# Tuning a minibinder against a sigma factor 70 region 4 protein

The target is an RNA polymerase sigma factor 70 region 4 type 2 domain-containing protein from Oscillospiraceae.

Target sequence: MKHTVCIEDTTEQGETPSPEQLLFEQYDQLDRERFVNLLLEGINTCLSEPQRRRLLKYYFEGQTQEEIAQSENVAHQNVAESLWRAKENLRKFFKKAML

Starting minibinder: SQAAFDKLSPAEKKAVVKARNEKLLRTVAKRLADLSKAYEAVMAEGAESPKNKKKLEEIERLLAFFSDIYPILAQAVKESQ

Structure prediction before any mutation:
Amino acid sequence: MKHTVCIEDTTEQGETPSPEQLLFEQYDQLDRERFVNLLLEGINTCLSEPQRRRLLKYYFEGQTQEEIAQSENVAHQNVAESLWRAKENLRKFFKKAML
Amino acid sequence: SQAAFDKLSPAEKKAVVKARNEKLLRTVAKRLADLSKAYEAVMAEGAESPKNKKKLEEIERLLAFFSDIYPILAQAVKESQ
Repeated sequence: MKHTVCIEDTTEQGETPSPEQLLFEQYDQLDRERFVNLLLEGINTCLSEPQRRRLLKYYFEGQTQEEIAQSENVAHQNVAESLWRAKENLRKFFKKAML
Repeated sequence: SQAAFDKLSPAEKKAVVKARNEKLLRTVAKRLADLSKAYEAVMAEGAESPKNKKKLEEIERLLAFFSDIYPILAQAVKESQ
């Protein structure tokens, strides 16, 4: 739902946010952009090409692990391991980024 | 900036990093909450239409992804402190 800015904003109505809420929304948007950029950096820099491909197929293209395995002519276990390794590599990447 | 960060005392650096990391966790939690609200809104419209079925599938994939990412990020934040 799109919010409209008005001369007088009130928090009780929920239709037009107060000046404080507008400022808070701007900071919240910046935090979202920072998170998205961090996540994309991790995906693009810390995963092998098969790990990245399978993660994208599974989470963003709606393929099951069995469908990925069949389409790539590998055992289901190889796909499961790739996804597990991809998440572990992202964890290590996040750990370094959080320091 | 990195230059400004480097001038901070060790205690100040730890506080800045902790605040930044807590913000990242809150951002992911908010995305999960927003996706859950979107899922419920589409369900309330009616899950039977082909358009809404596709929307639900999309939201489910994003929910699955961010639900897997949150504990990974949370563990990384815990280990950094």

All structures and binding effects here come from computation, not from measurement.

## 1. L62->A and F65->H

This mutant replaces L62->A and F65->H in binder helix 3, and predicted binding is greatly reduced. F65 normally lies against target L39, Y59 and F60, while L62 grazes F60. The mutant cannot be placed reliably, so its contacts are unknown. A polar histidine probably suits this hydrophobic patch poorly, though the shortened leucine may share the blame.

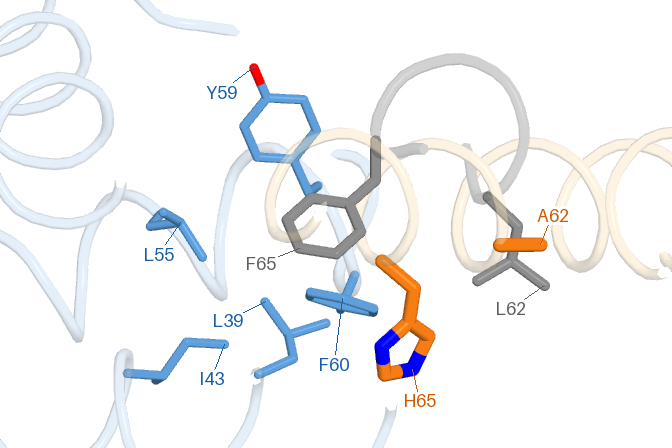
F65->H and L62->A are overlaid on the earlier pose near target L39, Y59 and F60, with old side chains gray, new ones orange and target residues blue. Throughout, dashed lines are the polar contacts of just the one model drawn; only those that persist from model to model count as bonds in the text.

## 2. N21->D and R61->E

With N21->D and R61->E, the modelled interaction gets much weaker. N21, in helix 2, hydrogen-bonds to the backbone of target M98, and R61, in helix 3, rests against target Y59 and G62. No dependable pose emerges. Aspartate lacks asparagine's donor group and glutamate reverses arginine's charge, so either could be responsible.

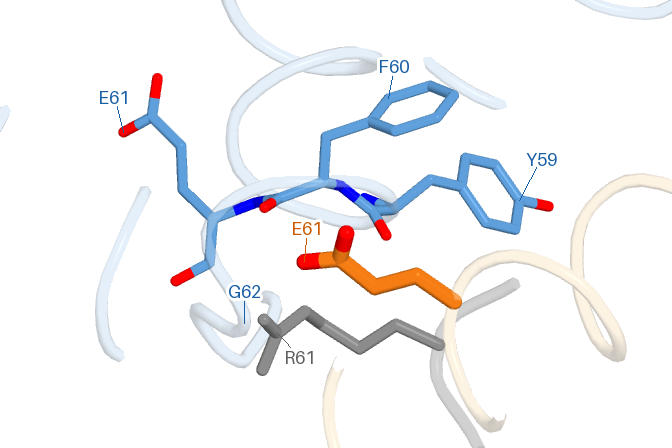
R61->E is superimposed on the earlier pose beside target Y59, F60, E61 and G62.

## 3. F66->Y

The single substitution F66->Y leaves predicted binding essentially unchanged. Both rings sit against target F35, and the added hydroxyl finds no partner in this model. Binder T27 picks up target D31, to no evident benefit. The starting design stays in place.

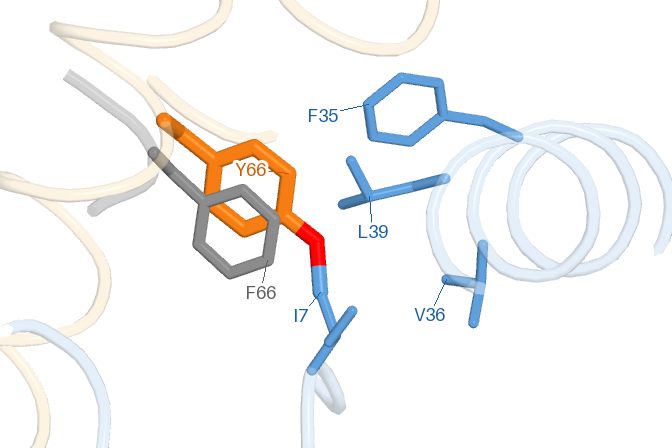
F66->Y is shown with target I7, F35, V36 and L39.

## 4. N21->M, D68->E and A76->L

Combining N21->M, D68->E and A76->L sharply decreases predicted affinity. Methionine cannot make N21's hydrogen bond to target M98. In helix 3, D68 hydrogen-bonds to target Y59 and pairs with K87, a geometry that a longer acid might upset, and leucine could crowd A76's spot against target F94 and K95. With the mutant's placement uncertain, these remain possibilities.

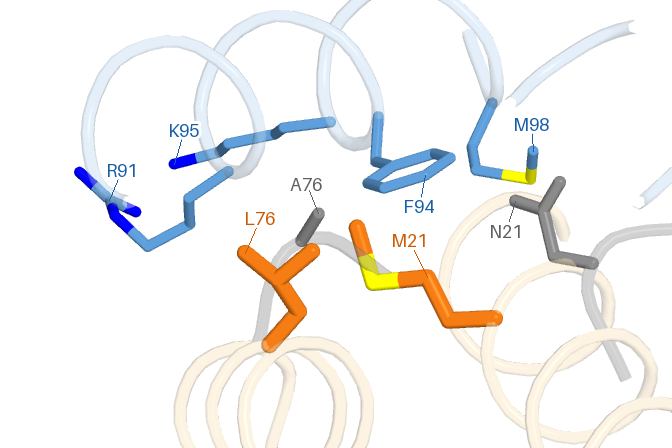
N21->M and A76->L appear with target R91, F94, K95 and M98.

## 5. K23->H and K30->H

Helix 2 takes K23->H and K30->H, and the modelled interaction gets weaker. K23 lies against target D31, while K30 only brushes target R32. The mutant has no well-defined binding mode, but shorter, mostly neutral histidines may complement the nearby target acids less well than lysines do.

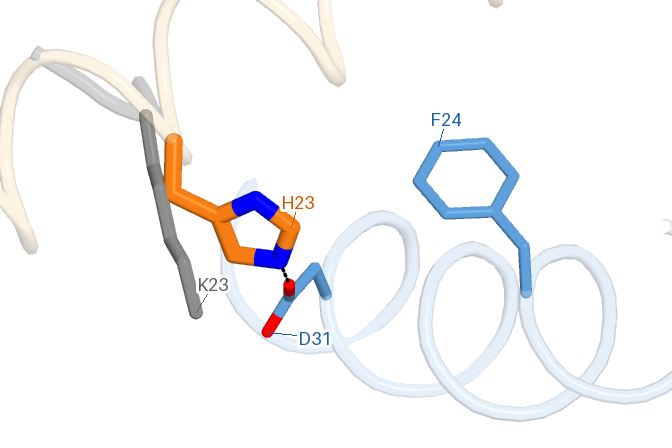
K23->H is drawn next to target F24 and D31.

## 6. R20->P and R31->K

Predicted binding is reduced by R20->P and R31->K, both in helix 2. R20 hydrogen-bonds to the backbone of target A97 and sits close to the like charge of R34; R31 similarly faces target R32. The new pose is too uncertain to read. Proline may disturb the helix, and lysine keeps the positive charge at position 31.

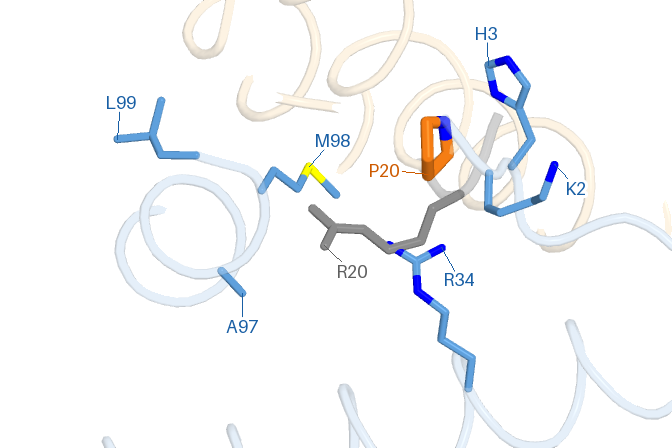
R20->P is shown among target R34, A97, M98 and L99.

## 7. R31->I

With R31->I alone, predicted affinity increases greatly. Isoleucine keeps the contact with target R32 and also reaches F35. The likely explanation is that a repulsion between arginines has given way to nonpolar contact. Binder D34 now forms a salt bridge with R32 as well, while helix 3 trades some contacts for others. This becomes the best design so far.

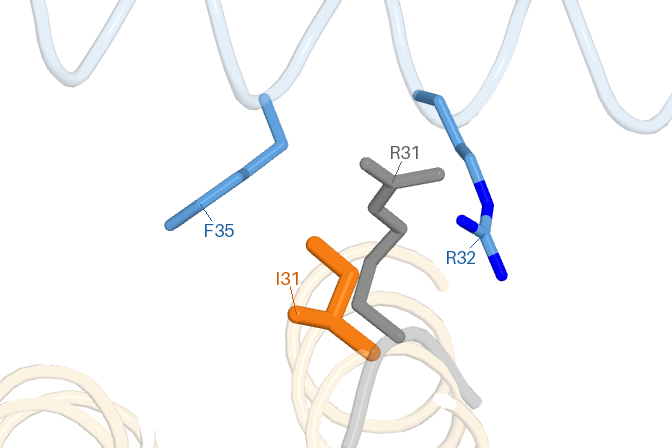
R31->I is pictured with target R32 and F35.

## 8. A29->L and A47->P

Adding A29->L in helix 2 and A47->P in a loop makes the modelled interaction stronger. Neither position touches the target consistently, before or after, so direct contacts do not explain the gain. Elsewhere, binder D68 settles back against target Y59 and I72 against K87, while other contacts lapse. An effect on the binder's own fold is conceivable. Both substitutions are kept.

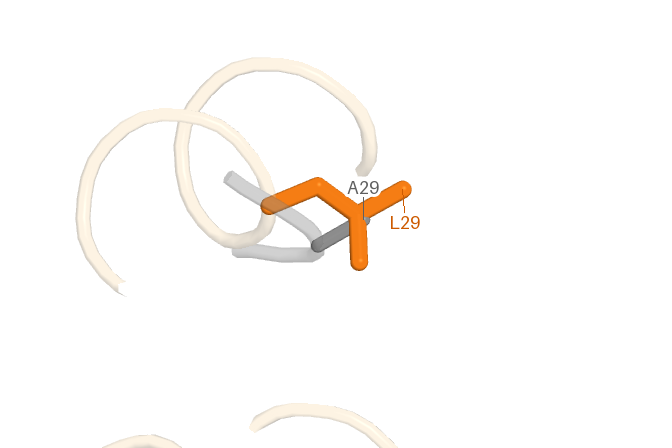
A29->L is shown with no target residue near enough to draw.

## 9. D34->S, F66->Y and S80->T

Together, D34->S, F66->Y and S80->T improve predicted binding. Y66 now hydrogen-bonds to the backbone of target V5 and touches L39 as well as F35. At the end of helix 3, T80 extends serine's contact with target M98 to K95 and L99. S34 gives up the salt bridge with target R32.

Since F66->Y was neutral in mutant 3, its value may depend on its surroundings, or the gain may come from its companions. All three are carried forward.

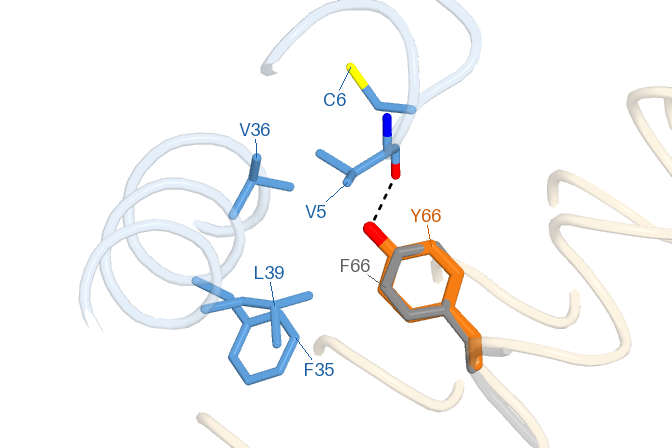
F66->Y appears beside target V5, C6, F35, V36 and L39.

## 10. T80->N

T80->N makes no appreciable difference to predicted affinity. Asparagine exchanges threonine's contacts with target K95, M98 and L99 for a hydrogen bond to the K95 backbone. The two arrangements seem roughly equivalent, and threonine stays.

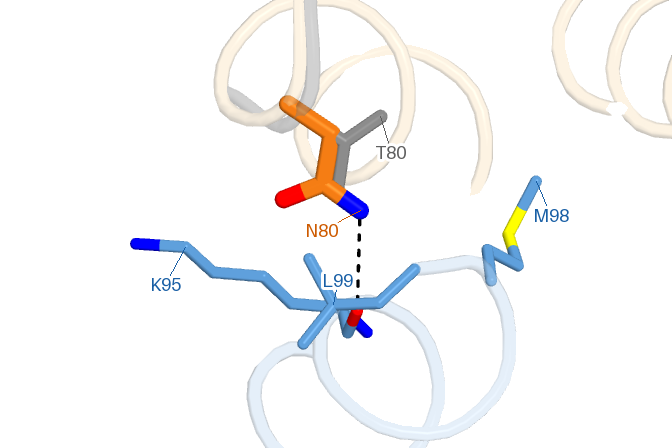
T80->N is drawn with target K95, M98 and L99.

## 11. E79->D

Shortening an acid in helix 3, E79->D, weakens the modelled interaction. Glutamate forms salt bridges with target R91 and K95; aspartate still touches K95 but makes neither bridge. Binder Q75 also loses R91, and K23 loses its charge pairing with target D31. The charge at 79 is the same, so reach is probably what matters.

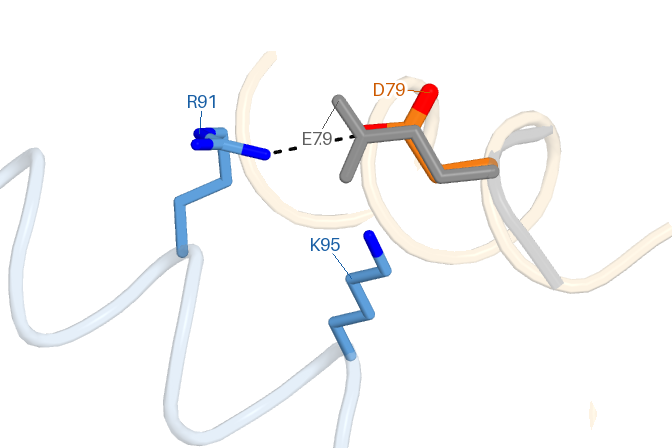
E79->D is shown alongside target R91 and K95.

## 12. V28->A, K30->M and Y66->S

After V28->A, K30->M and Y66->S, predicted affinity decreases steeply. Alanine still meets target F35, but methionine cannot keep the salt bridge that K30 now makes with target D28. Serine loses all of Y66's contacts, with target V5, F35 and L39, and binder D68's bridge to target K87 also goes. The missing ring is a plausible main cause, though it is not tested alone.

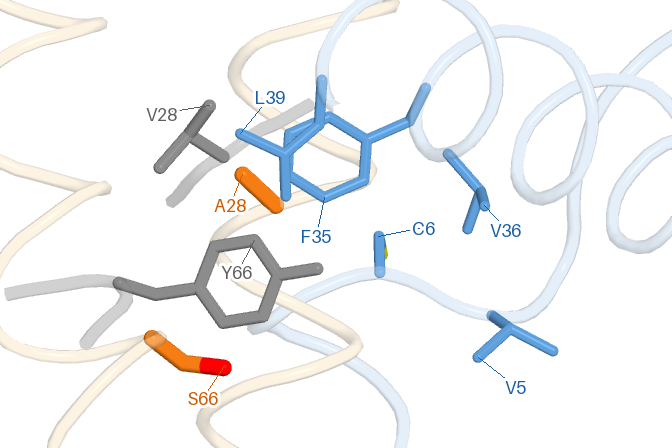
Y66->S and V28->A are displayed with target V5, F35, V36 and L39.

## 13. F65->I and Y66->E

The neighboring substitutions F65->I and Y66->E leave predicted binding far below that of the best design so far. They remove the rings covering target F35, L39, Y59 and F60, and the model no longer settles on a pose. Isoleucine probably cannot match phenylalanine's broad face, and glutamate would bring a charge to a greasy surface.

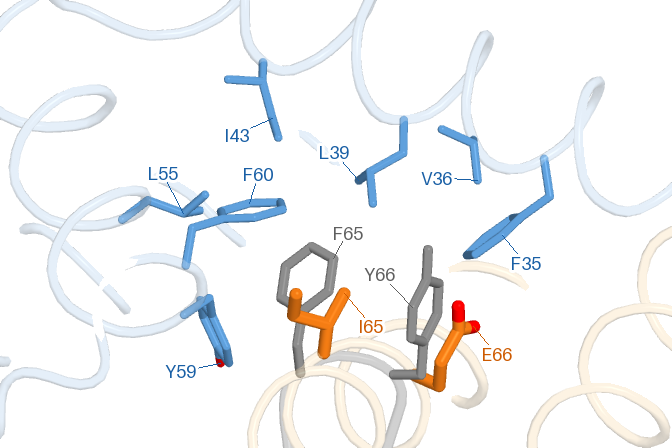
F65->I and Y66->E are shown by target F35, L39, Y59 and F60.

## 14. V77->Y

Late in helix 3, V77->Y increases predicted affinity. Both residues contact target M98, but an aromatic ring offers methionine a broader surface, which may account for the gain. It comes even though binder E79 loses its salt bridge to target K95 and T80 loses touch with that lysine. The mutant is now the best design so far.

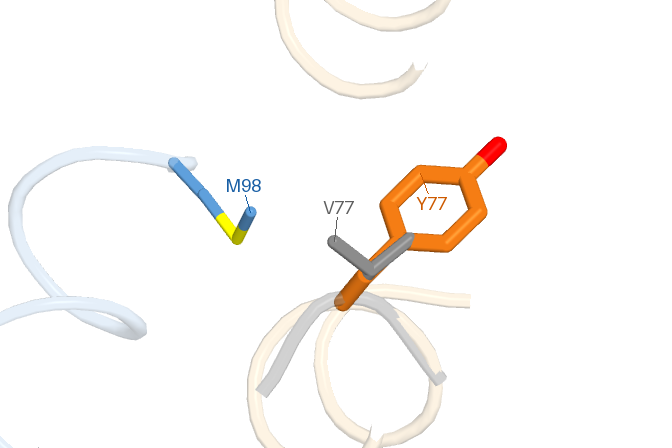
V77->Y is pictured against target M98.

## 15. E45->S

For E45->S, in helix 2, the modelled interaction is about as strong as before. Neither side chain makes lasting contact with the target, consistent with a position outside the interface. The substitution is not kept.

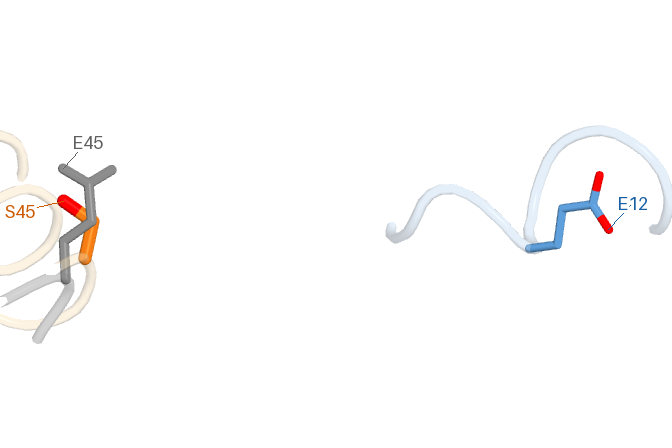
E45->S is drawn with target E12.

## 16. L35->F and A38->K

Pairing L35->F with A38->K in helix 2 leaves predicted binding roughly unchanged. Phenylalanine loses leucine's contact with target I7, while lysine gains a salt bridge to target D9, where alanine made no steady contact. The effects may cancel, or both may be small. Neither substitution is adopted.

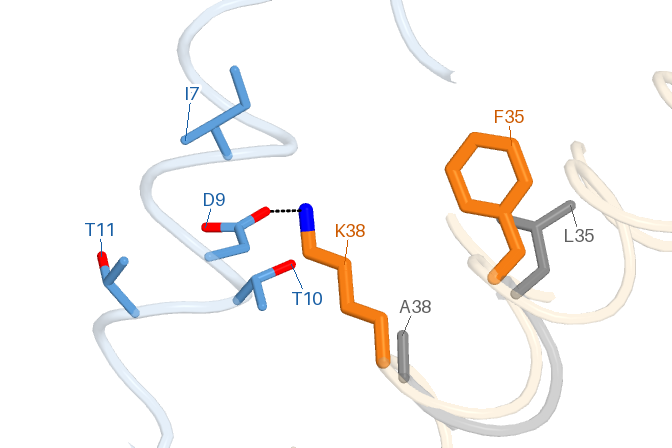
A38->K and L35->F appear near target I7, D9, T10 and T11.

## 17. I31->L, E58->D and A76->R

Predicted affinity falls a long way with I31->L, E58->D and A76->R. I31 rests against target R32, E58 has no regular partner, and A76 fits against target F94 and K95. No trustworthy pose results. Arginine is the natural suspect, bringing bulk and positive charge near target R91 and K95, but the other substitutions cannot be cleared.

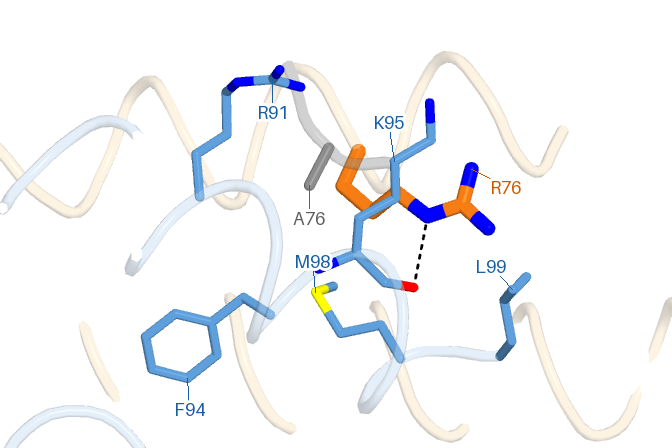
A76->R is shown amid target R91, F94, K95, M98 and L99.

## 18. V28->D, L62->Q and A64->W

The modelled interaction becomes far weaker with V28->D, L62->Q and A64->W. Binder V28 contacts target F35, L62 now lies against target V5 and F60, and A64 just skims target Y59. The mutant's position is unresolved. Putting polar groups into hydrophobic contacts is probably costly, and the bulky tryptophan may add to the trouble.

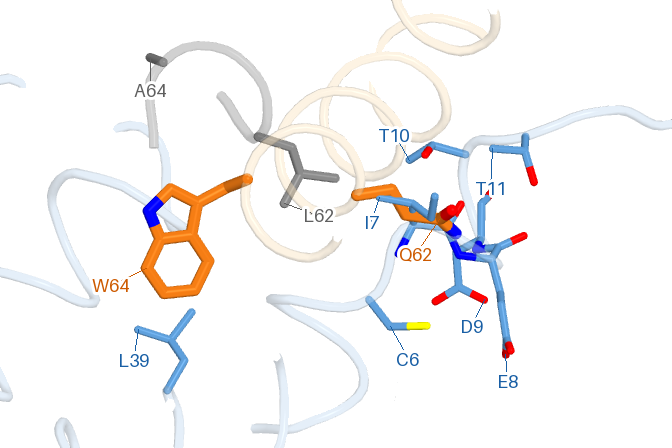
L62->Q and A64->W are laid onto the earlier pose, with target C6, I7, E8 and L39 among the residues drawn.

## 19. K55->A

K55->A, in helix 3, has no notable effect on predicted binding. Neither lysine nor alanine engages the target steadily, so there is apparently little to lose or gain. Lysine is retained.

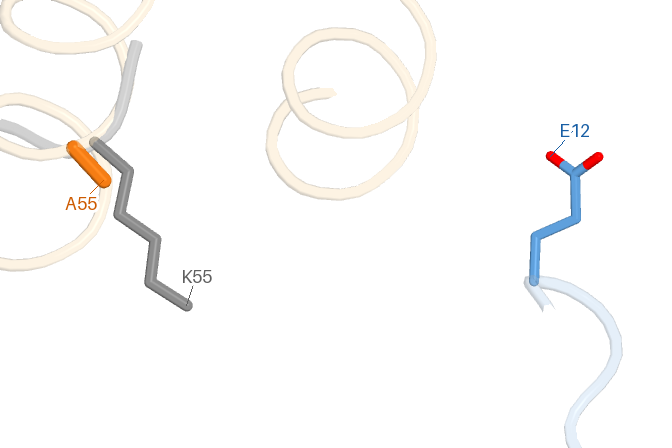
K55->A is displayed with target E12.

## What this target wants from a binder

The best design overall is mutant 14, carrying A29->L, R31->I, D34->S, A47->P, F66->Y, V77->Y and S80->T. Its predicted binding is greatly improved over the start, and its interface is modelled with confidence.

Final sequence: SQAAFDKLSPAEKKAVVKARNEKLLRTVLKILASLSKAYEAVMAEGPESPKNKKKLEEIERLLAFYSDIYPILAQAYKETQ

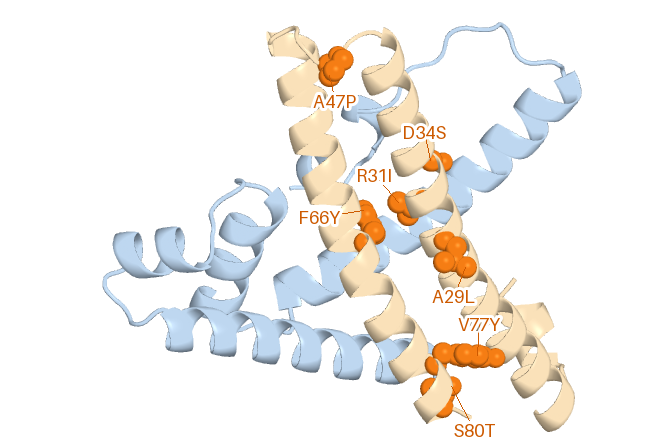
The whole final complex shows the target in pale blue, the binder in pale orange and the side chains that differ from the start as orange spheres.

The predictions favor a hydrophobic center on helix 3. Binder F65 covers target L39, Y59 and F60, flanked by L62, while Y66 meets target F35 and L39 and bonds to the V5 backbone. Binder V28, I69 and L73 also gather around F35, and I72 and L73 cover target F94. Farther along, tyrosine is preferred to valine at 77, against target M98, and position 80 accepts threonine or asparagine. On helix 2, the clearest single gain comes from isoleucine in place of arginine at 31, opposite target R32.

Around this center, the models favor polar side chains with suitable charge and reach. Binder E79 pairs with target R91, D68 with K87 and Y59, K30 with D28, and N21 with the M98 backbone. Of these, only position 79 is tested alone, and there glutamate outperforms aspartate.

The predictions argue against a positive charge at 31 and a shorter acid at 79. They also suggest keeping rings at 65 and 66, nonpolar residues at 28 and 62, and a small residue at 76, although that evidence comes from mutants with several substitutions.